# Covering a Lysine-Rich Face: A Helical Minibinder on the Peroxiredoxin Bcp

The surface considered here belongs to a bacterial protein annotated as a putative peroxiredoxin, Bcp; peroxiredoxins are enzymes that break down peroxides. The binder covers a loop running from Pro39 to Thr43, the start of the helix that follows it (Lys44, Gly45), one side of a second helix (Ser77, Lys80, Lys84), and strand residues from Lys109 to Tyr116. Arg121, Asn137 and Lys139 lie at the margins. The face is rich in positive charge, but Pro39, Met42, Met111, Tyr112 and Tyr116 give it greasy and aromatic patches as well.

Target sequence: MNKIKAGDKAPIFNAKNQDNKDISLYSFGNKTIILYFYPKDMTKGCTIENKEFSELIKEFDILDAVIIGISPDSIESHKKFITKENLKQMLISDSTKEIANSYGVWVEKSMYGRKYMGILRSTFIIKDGIIKEAFYNVKSSGHAEKILNMLKNF

The binder was an 86-residue helical minibinder. Structures and binding effects alike were computed; nothing described here was measured. The starting model gave no trustworthy placement on the target, so its contacts could not be described.

Starting binder: SEEELVRDFMDAYNRVQEIFTDDKELSRIFIEYRERFRELARRFLRMELSFEDRKRILTPGERKVFMSALEAFLQDMEDLREEAQQ

The two are predicted to dock like this:
């Protein structure tokens, strides 16, 4: 199975954000989209990742980039998560996992001898409907700054 | 820490254990993870968990809370495991 890579067309997405508004790949004009998949709201690693992106949002805005987090959690969960952690970016709900599956990041995981499906922590940089970079199996801490620094060198 | 994550989950898990579930599918999941939870409690909390096999019908909300807590625990342990591997 071929992973999505730079130069590929970004899979189209349509999902509701934390305010129940429809968000799609085309909602942001010519802006660069930083689409990051994280497994679950309110977990320690995902909280770190989301807070670090939130802390850098103005830096991304200066570079004309929009930060969009996506997880299988409900819009209600996203709204609570944003409120609790004072997050500034948009979170979209992929409760059916159809978007994660189209991006190839709904994967089999194993813990304690049991297998289950889950989100592979990942990030996609998208511009004009094209994947500019794809990052798989990323770490929660330090990742947002890595993405920002890479974007500065584009 | 691993101890903190296991303690937080065991607190949530024990409340579900005390209430019980009559949901056949959820009961099977509960039983499948029982020995793993006992092992984790021994390893990280130095305690022996005692379980009773009682059942009641959980509301959809209670089922959602239990499954969410399990998913969060597995994700946090996965993150800790991957950080240790560097």
């Amino acid at each position: 199975m071929n992973k999505i890579k730079a130069g590929d067309k970004a899979p189209i997405f349509n999902a509701k954000n934390q305010d129940n508004k429809d968000i799609s790949l085309y909602s942001f004009g010519n802006k660069t989209i930083i689409l990051y998949f994280y497994p679950k709201d309110m977990t320690k690693g995902c909280t770190i990742e989301n807070k670090e992106f939130s802390e850098l949002i103005k830096e991304f805005d200066i570079l004309d980039a929009v930060i969009i987090g996506i997880s299988p959690d409900s819009i209600e969960s996203h709204k609570k998560f944003i409120t609790k952690e004072n997050l500034k970016q948009m979170l979209i709900s992929d409760s059916t996992k159809e978007i994660a599956n189209s991006y190839g990041v709904w994967v089999e995981k194993s813990m304690y001898g049991r297998k289950y499906m889950g989100i592979l922590r990942s990030t996609f940089i998208i511009k004009d409907g094209i994947i500019k970079e794809a990052f798989y199996n990323v770490k929660s801490s330090g990742h947002a700054e890595k993405i920002l620094n890479m974007l500065k060198n584009f | 820490s691993e101890e903190e994550l296991v303690r937080d989950f065991m607190d949530a898990y024990n409340r579900v254990q005390e209430i019980f579930t009559d949901d056949k599918e959820l009961s099977r999941i509960f039983i499948e993870y029982r020995e793993r939870f006992r092992e984790l409690a021994r390893r990280f909390l130095r305690m022996e968990l005692s379980f009773e096999d009682r059942k009641r019908i959980l509301t959809p909300g209670e089922r959602k809370v239990f499954m969410s807590a399990l998913e969060a625990f597995l994700q946090d342990m996965e993150d800790l495991r991957e950080e240790a591997q560097q």

Each round altered the working design, meaning the best one so far, and a change was kept only if the prediction improved.

## 1. Arginine 36 to tyrosine

The first change replaced a long, positively charged side chain in the binder's second helix with an aromatic one. What Arg36 touched was unknown. In terms of binding, the change was predicted to be neither a gain nor a loss relative to the working design, which stayed as it was. Tyr36 had no reliable placement either, so the contacts offer no explanation.

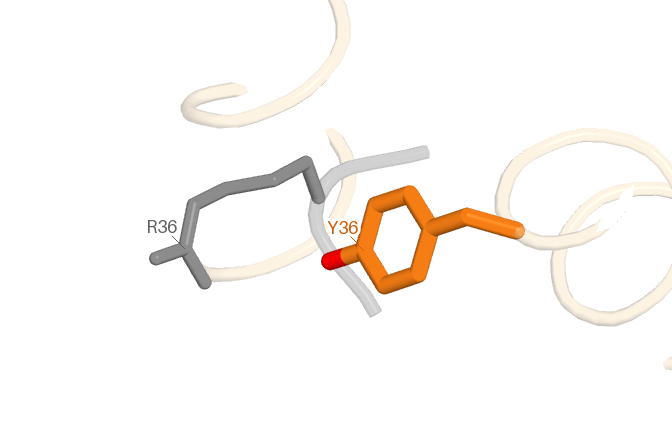
Arginine 36 to tyrosine, with the old side chain in gray and the new one in orange; no target residue (blue) is close enough to be drawn. Here and below, any dashes link polar atoms that lie close in one sampled model; the text goes by what most predictions agree on, which may be fewer bonds.

## 2. Aspartate 76 to leucine

Asp76 sits in the binder's fourth helix. This change exchanged its negative charge for a greasy side chain; the contacts of Asp76 were still undefined. Evaluated for its effect on binding to the target, the change drew an unfavorable prediction and was dropped. Leu76 gained no dependable placement. A plausible reason is that a greasy group replaced a charged one facing a lysine-rich surface.

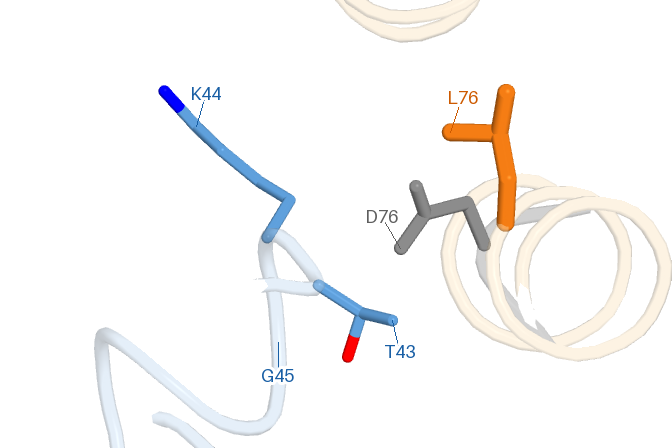
Aspartate 76 to leucine, near target residues Thr43, Lys44 and Gly45.

## 3. Glutamine 75 to isoleucine

One position earlier in the same helix, a polar side chain gave way to a branched, greasy one. Gln75 had no defined contacts. The short version for this change: likely better binding. It was carried forward. The model now settled on a confident placement, with Ile75 resting against the target's Pro39, Lys40 and Thr43. Isoleucine probably suits this spot because it can shelter against the proline and the carbon-rich parts of its neighbors.

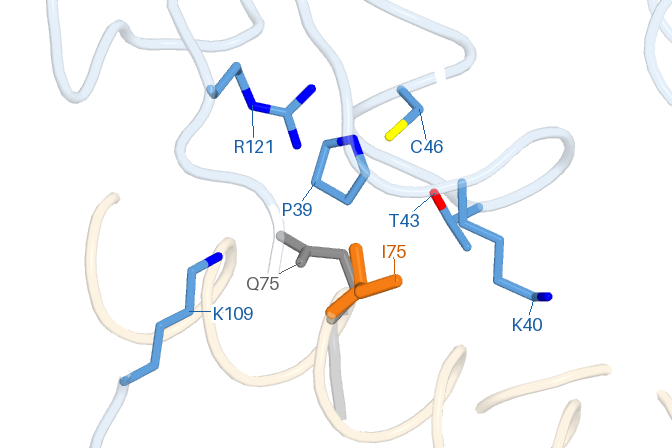
Glutamine 75 to isoleucine, with target residues Pro39, Lys40, Thr43, Cys46, Lys109 and Arg121.

## 4. Leucine 74 to lysine

Leu74, also in helix 4, made only slight contact with the target's Met111. The change put a positive charge in its place. Within the binder, it was predicted to decrease affinity for the target strongly, and Leu74 was retained. The confident placement disappeared. Lysine probably fails here because its charge is poorly suited to a greasy, aromatic patch on an already positive surface.

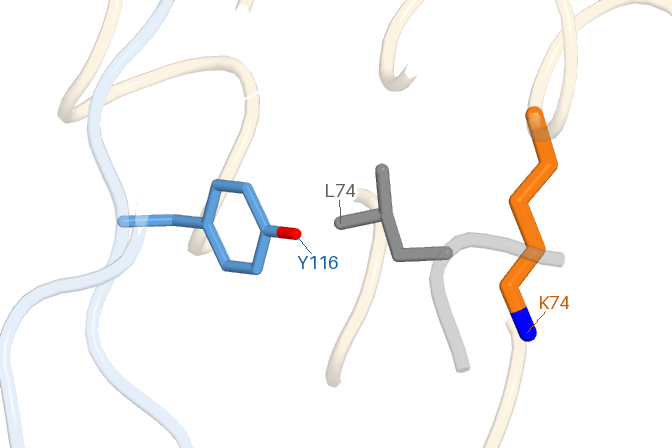
Leucine 74 to lysine, laid onto the earlier design's pose, with target residue Tyr116.

## 5. Glutamate 3 to glutamine

Glu3 lies near the start of helix 1 and had no lasting contact with the target. The change removed its charge while nearly preserving its size. In terms of binding, it was predicted to be neither a gain nor a loss relative to the working design, which was left unaltered. Gln3 made no lasting contact either, though elsewhere the binder's Arg81 gained a hydrogen bond to the backbone of Ser110. The neutral result probably reflects how little this position had to lose.

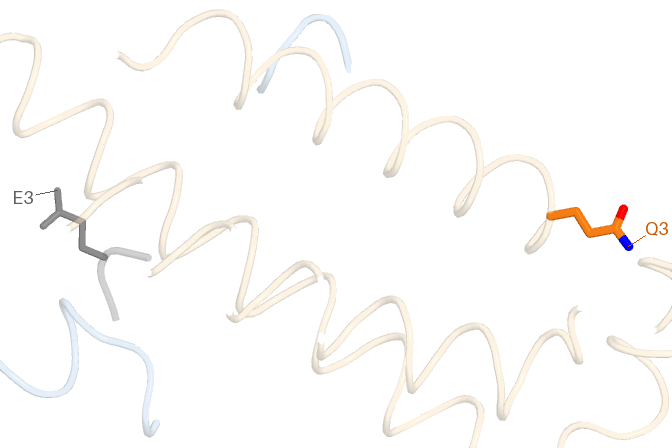
Glutamate 3 to glutamine, with the old binder laid onto the new pose and no target residue close enough to be drawn.

## 6. Isoleucine 75 to phenylalanine, aspartate 79 to glutamine, glutamine 86 to tyrosine

Three changes came together. Ile75 rested on Pro39, Lys40 and Thr43; Asp79, one helical turn on, formed a salt bridge with Arg121; Gln86, at the binder's tail end, hydrogen-bonded to Lys139 and lay against it. Evaluated together for their effect on binding, the changes drew a strongly unfavorable prediction, and none was kept. No confident placement remained. Loss of the charge pairing with Arg121 may have contributed, but the three effects cannot be separated.

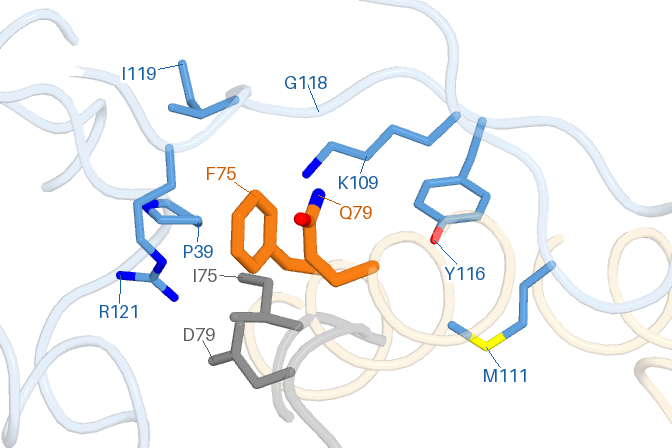
Isoleucine 75 to phenylalanine and aspartate 79 to glutamine, laid onto the earlier pose, near target residues including Pro39, Lys109, Tyr116 and Arg121.

## 7. Leucine 74 to glutamate, glutamate 78 to alanine, glutamate 83 to aspartate

This round altered three positions in helix 4. Leu74 grazed Met111. Glu78 was far busier, with a salt bridge to Lys109, a hydrogen bond to Tyr116, and contact with Met111 between them. Glu83 had no lasting contact. The short version for the trio: likely much worse binding. The working design stood, and the variant had no confident placement. Alanine can supply neither the charge nor the hydrogen bond of Glu78, which may explain part of the loss, but the changes were not tested apart here.

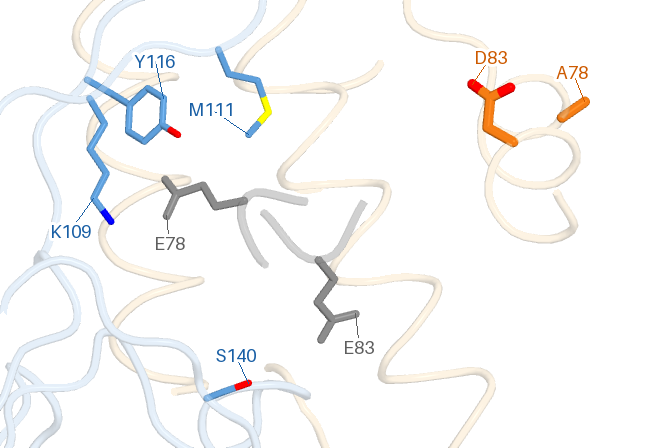
Glutamate 78 to alanine and glutamate 83 to aspartate, laid onto the earlier pose, with target residues Lys109, Met111, Tyr116 and Ser140.

## 8. Methionine 77 to tryptophan

Met77, in the middle of helix 4, lay against the target's Met111. The change substituted a much larger aromatic side chain. Within the binder, it was predicted to decrease affinity for the target, and methionine stayed. Trp77 had no confident placement. Its bulk may simply have been too great for the space.

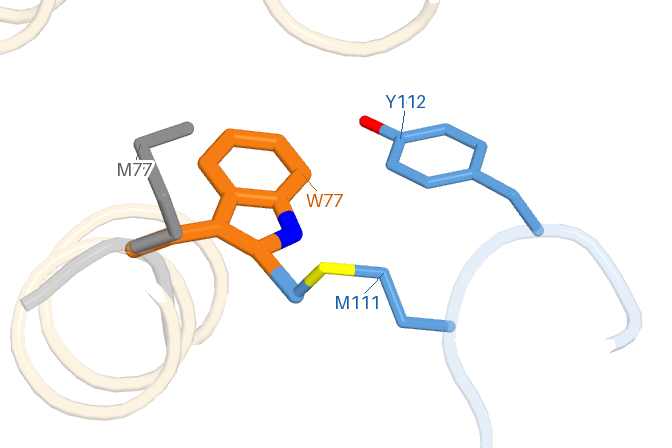
Methionine 77 to tryptophan, with target residues Met111 and Tyr112.

## 9. Serine 68 to glutamate, isoleucine 75 to valine, aspartate 76 to glutamine

These three positions line the part of helix 4 facing the target's 39–44 segment. Ser68 hydrogen-bonded to Lys40, Ile75 covered Pro39, Lys40 and Thr43, and Asp76 hydrogen-bonded to the backbone of Lys44. In terms of binding, the combination was predicted to be neither a gain nor a loss relative to the working design, and it was not adopted. Glu68 only grazed Lys40, Val75 kept Pro39 and Thr43, and Gln76 touched Thr43. Small losses and gains may have balanced, but their shares are unknown.

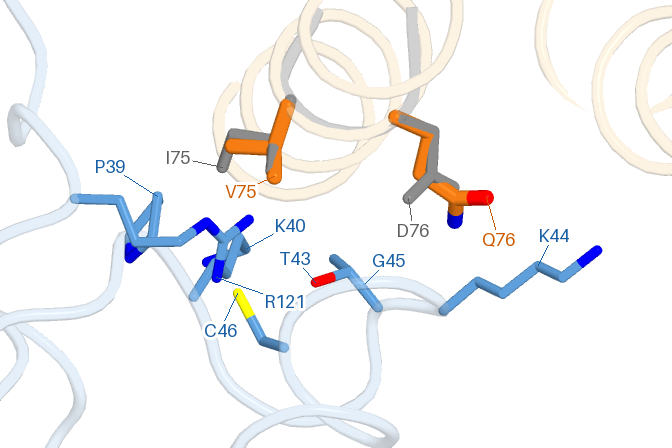
Isoleucine 75 to valine and aspartate 76 to glutamine, near target residues including Pro39, Lys40, Thr43 and Lys44.

## 10. Arginine 81 to lysine, glutamate 82 to serine, glutamine 86 to methionine

All three lie toward the binder's tail. Arg81 rested on Met111 and Tyr112 and hydrogen-bonded to Tyr112; Glu82 made slight contact with Asn137; Gln86 hydrogen-bonded to Lys139. Evaluated for their joint effect on binding to the target, the changes drew an unfavorable prediction and were discarded. No confident placement survived. Lysine keeps arginine's charge but has fewer hydrogen-bonding groups, one possible factor among three that cannot be disentangled.

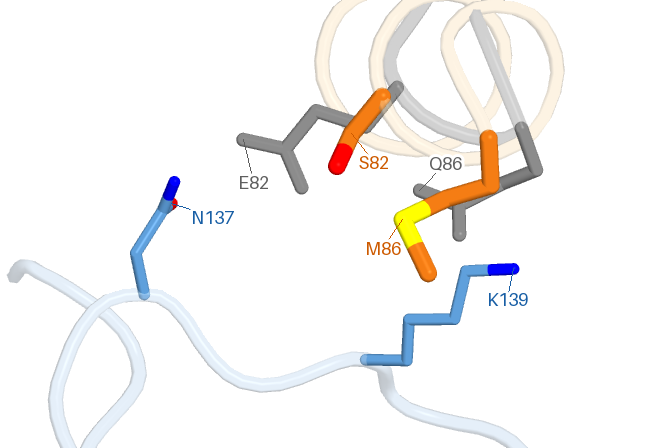
Glutamine 86 to methionine and glutamate 82 to serine, with target residues Asn137 and Lys139.

## 11. Aspartate 76 to valine

Asp76 still held its hydrogen bond to the backbone of Lys44. Valine is greasy and cannot form such a bond through its side chain. The short version for this change: likely worse binding. Aspartate was retained, and Val76 had no confident placement. The loss of a polar, negatively charged group beside a lysine is the likeliest reason.

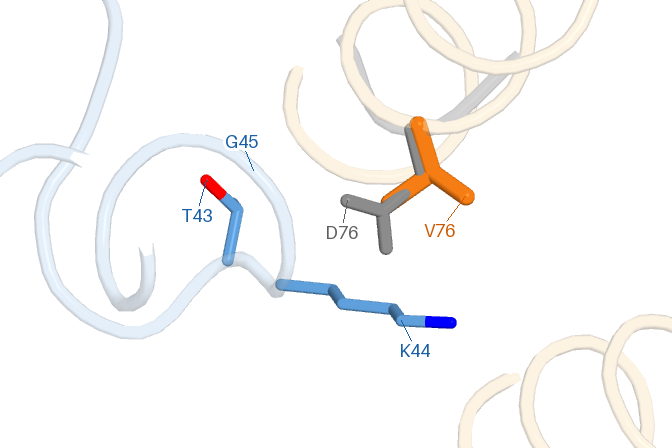
Aspartate 76 to valine, with target residues Thr43, Lys44 and Gly45.

## 12. Isoleucine 75 to arginine

Here the greasy side chain against Pro39, Lys40 and Thr43 was replaced by a long, positive one. Within the binder, the change was predicted to decrease affinity for the target strongly, and isoleucine stayed. The confident placement was lost. Arginine would bring its charge close to Lys40, and repulsion between them probably hurt.

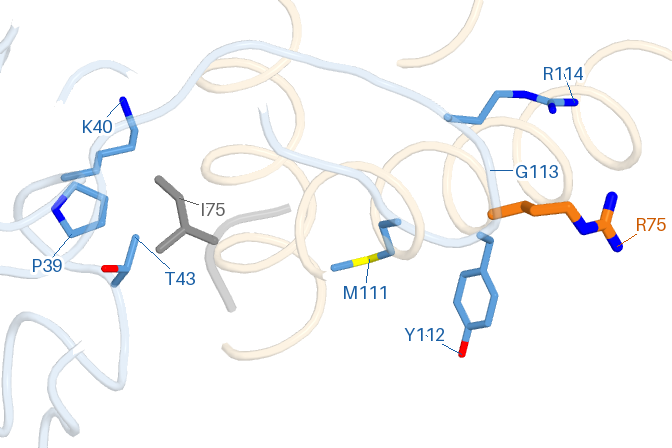
Isoleucine 75 to arginine, laid onto the earlier pose, near target residues including Pro39, Lys40, Thr43 and Arg114.

## 13. Glutamate 82 to phenylalanine

Glu82, near the end of helix 4, made only slight contact with Asn137. The change introduced a large aromatic ring. In terms of binding, it was predicted to be neither a gain nor a loss relative to the working design, which went on unchanged. Phe82 lay against both Asn137 and Lys139, so the contacts alone do not explain why this brought no benefit.

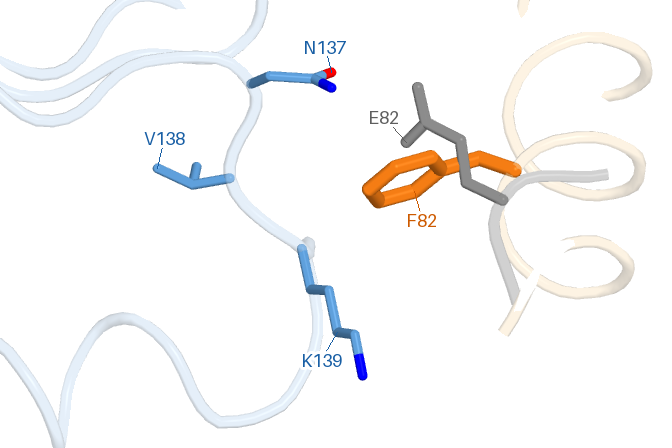
Glutamate 82 to phenylalanine, with target residues Asn137, Val138 and Lys139.

## 14. Asparagine 14 to glutamine, isoleucine 75 to leucine, aspartate 76 to glutamine

Asn14, in helix 1, had no lasting contact. Ile75 covered Pro39, Lys40 and Thr43, while Asp76 hydrogen-bonded to the backbone of Lys44. Evaluated together for their effect on binding, the changes drew an unfavorable prediction and were set aside. The placement was no longer confident. Leucine is as greasy as isoleucine but branches farther out, so shape may matter at position 75; the grouping leaves this open.

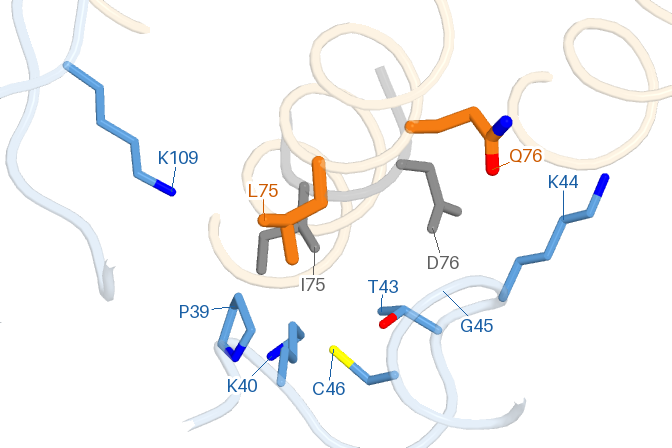
Isoleucine 75 to leucine and aspartate 76 to glutamine, near target residues including Pro39, Lys40, Thr43 and Lys44.

## 15. Methionine 47 to glycine

Met47 sits in the loop between helices 2 and 3 and had no lasting contact with the target. The change removed its entire side chain. The short version: likely much better binding. Glycine was carried forward. The modelled pose shifted: Gly47 now grazed Arg114, the binder's Leu5 rested on Tyr112, and its Arg15 lay against Lys44 despite their like charges. Glycine's greater backbone freedom may have let the binder settle differently.

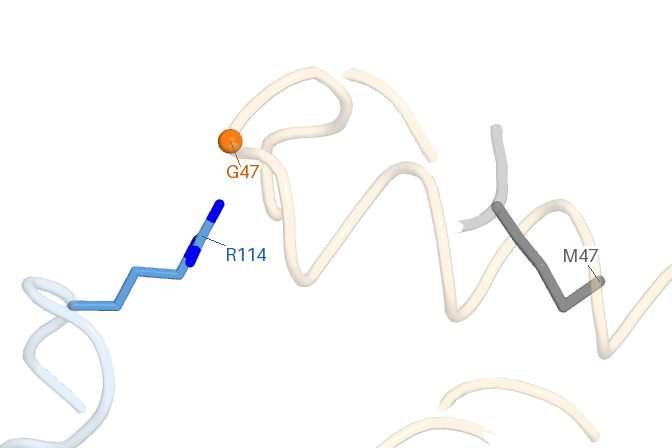
Methionine 47 to glycine, with the old binder laid onto the new pose and target residue Arg114.

## 16. Arginine 81 to glutamine

In the shifted pose, Arg81 hydrogen-bonded to the backbone of Ser110 and lay against Met111. Glutamine is shorter and uncharged. Within the binder, this change was predicted to decrease affinity for the target sharply, and arginine was kept. Gln81 had no confident placement. Its shorter reach and fewer hydrogen-bonding groups probably left it a poor substitute.

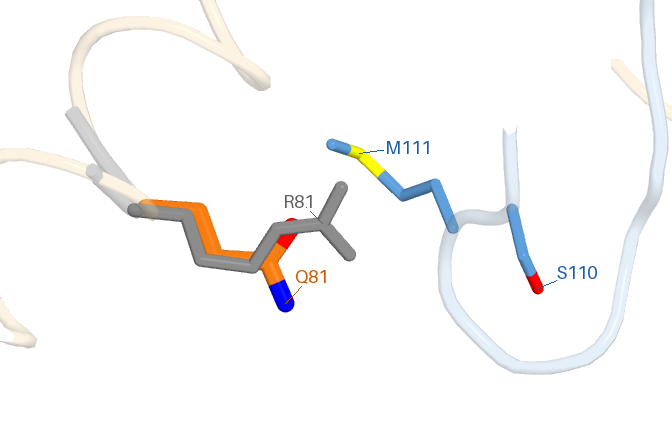
Arginine 81 to glutamine, with target residues Ser110 and Met111.

## 17. Leucine 5 to aspartate, glutamate 18 to isoleucine, arginine 54 to phenylalanine

Leu5, in helix 1, rested on Tyr112. Glu18, farther along that helix, lay against Met42 and Lys84, and its backbone hydrogen-bonded to Lys80. Arg54, in helix 3, had no lasting contact. In terms of binding, the combination was predicted to be an improvement over the working design, and all three changes were carried forward. Asp5 kept touching Tyr112 and added a hydrogen bond to it. Ile18 kept its neighbors and the backbone bond while also covering Lys80, although the binder's Asp22 no longer packed there. Phe54 remained without lasting contact. The new bond to Tyr112 may have helped, but no single change can be credited.

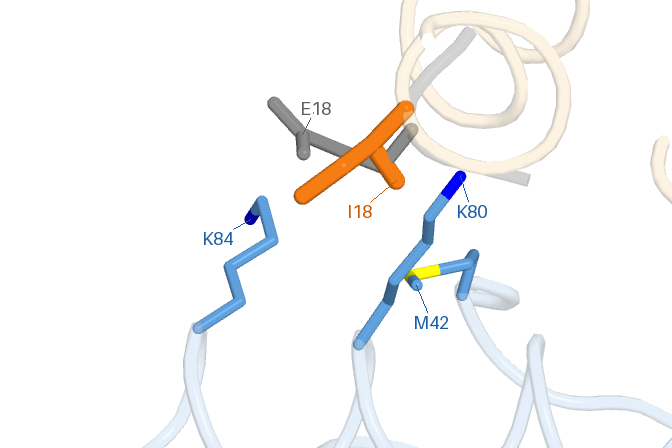
Glutamate 18 to isoleucine, with target residues Met42, Lys80 and Lys84.

## 18. Leucine 74 to glutamate

In the new working design, Leu74 nestled against Tyr112 and Tyr116. The change placed a negative charge there. Evaluated for its effect on binding to the target, it drew a strongly unfavorable prediction, and leucine stayed. Glu74 did form a salt bridge with Arg114 and touched Met111 and Tyr116, but contact with Tyr112 was lost. So were Ile18's packing on Lys80 and the backbone hydrogen bonds from Phe44 and Leu49 to Arg114. The new charge pair probably did not repay the cost of putting a charge in an aromatic patch.

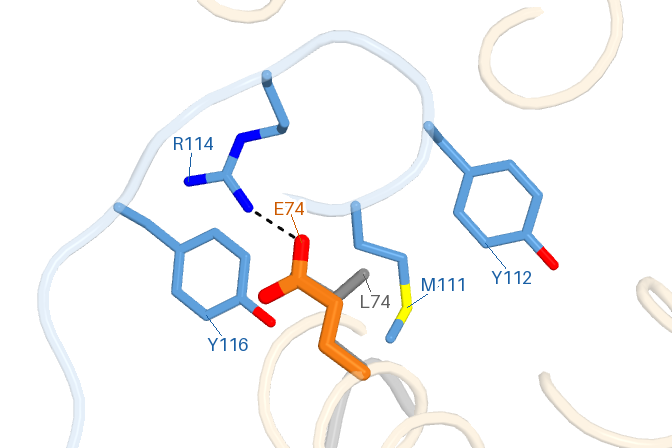
Leucine 74 to glutamate, with target residues Met111, Tyr112, Arg114 and Tyr116.

## 19. Isoleucine 75 to methionine

Ile75 still covered Pro39, Lys40 and Thr43. Methionine is also greasy, but longer and unbranched. The short version for this change: likely worse binding. Isoleucine was retained. Met75 kept Pro39 and Thr43 but lost Lys40. Its straighter, more flexible chain may fill the site less well.

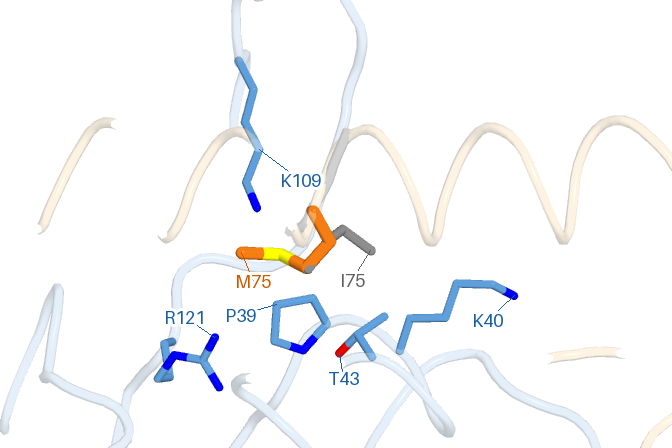
Isoleucine 75 to methionine, near target residues Pro39, Lys40, Thr43, Lys109 and Arg121.

## The final design

The best design was the one reached in round 17. It carried isoleucine 75, glycine 47, aspartate 5, isoleucine 18 and phenylalanine 54, and was predicted to bind far better than the starting binder, with a confident interface.

Final binder: SEEEDVRDFMDAYNRVQIIFTDDKELSRIFIEYRERFRELARRFLRGELSFEDFKRILTPGERKVFMSALEAFLIDMEDLREEAQQ

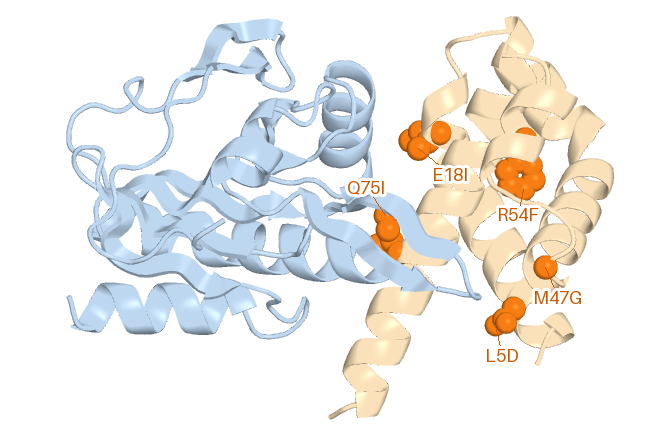
The whole final complex, with the target in pale blue, the binder in pale orange, and the side chains that differ from the start as orange spheres.

## What this target wants from a binder

The predictions favored a fourth helix that alternates greasy and charged contacts. Position 75 called for a compact, greasy side chain against Pro39, Lys40 and Thr43. Isoleucine served best; arginine was strongly disfavored and methionine less so, while valine was tolerated in company. Position 74 called for leucine against Tyr112 and Tyr116, and either charge was costly there. At position 77, methionine was preferred to bulky tryptophan.

Around that core, acidic groups suited the positive surface. Aspartate 76 served Lys44 better than greasy replacements did; glutamine gave mixed results, always alongside other changes. Glutamate 78 with Lys109 and Tyr116, and aspartate 79 with Arg121, look valuable from their contacts, though neither was tested alone. Arginine 81, reaching the backbone of Ser110, was hard to replace.

Away from the core, the predictions favored glycine at loop position 47, and in helix 1 they accepted aspartate 5 beside Tyr112 and isoleucine 18 among Met42, Lys80 and Lys84, as part of a joint gain. The things to avoid are positive charge beside Lys40, any charge in the tyrosine patch, and excess bulk near Met111. Whether any of these designs truly binds remains unknown.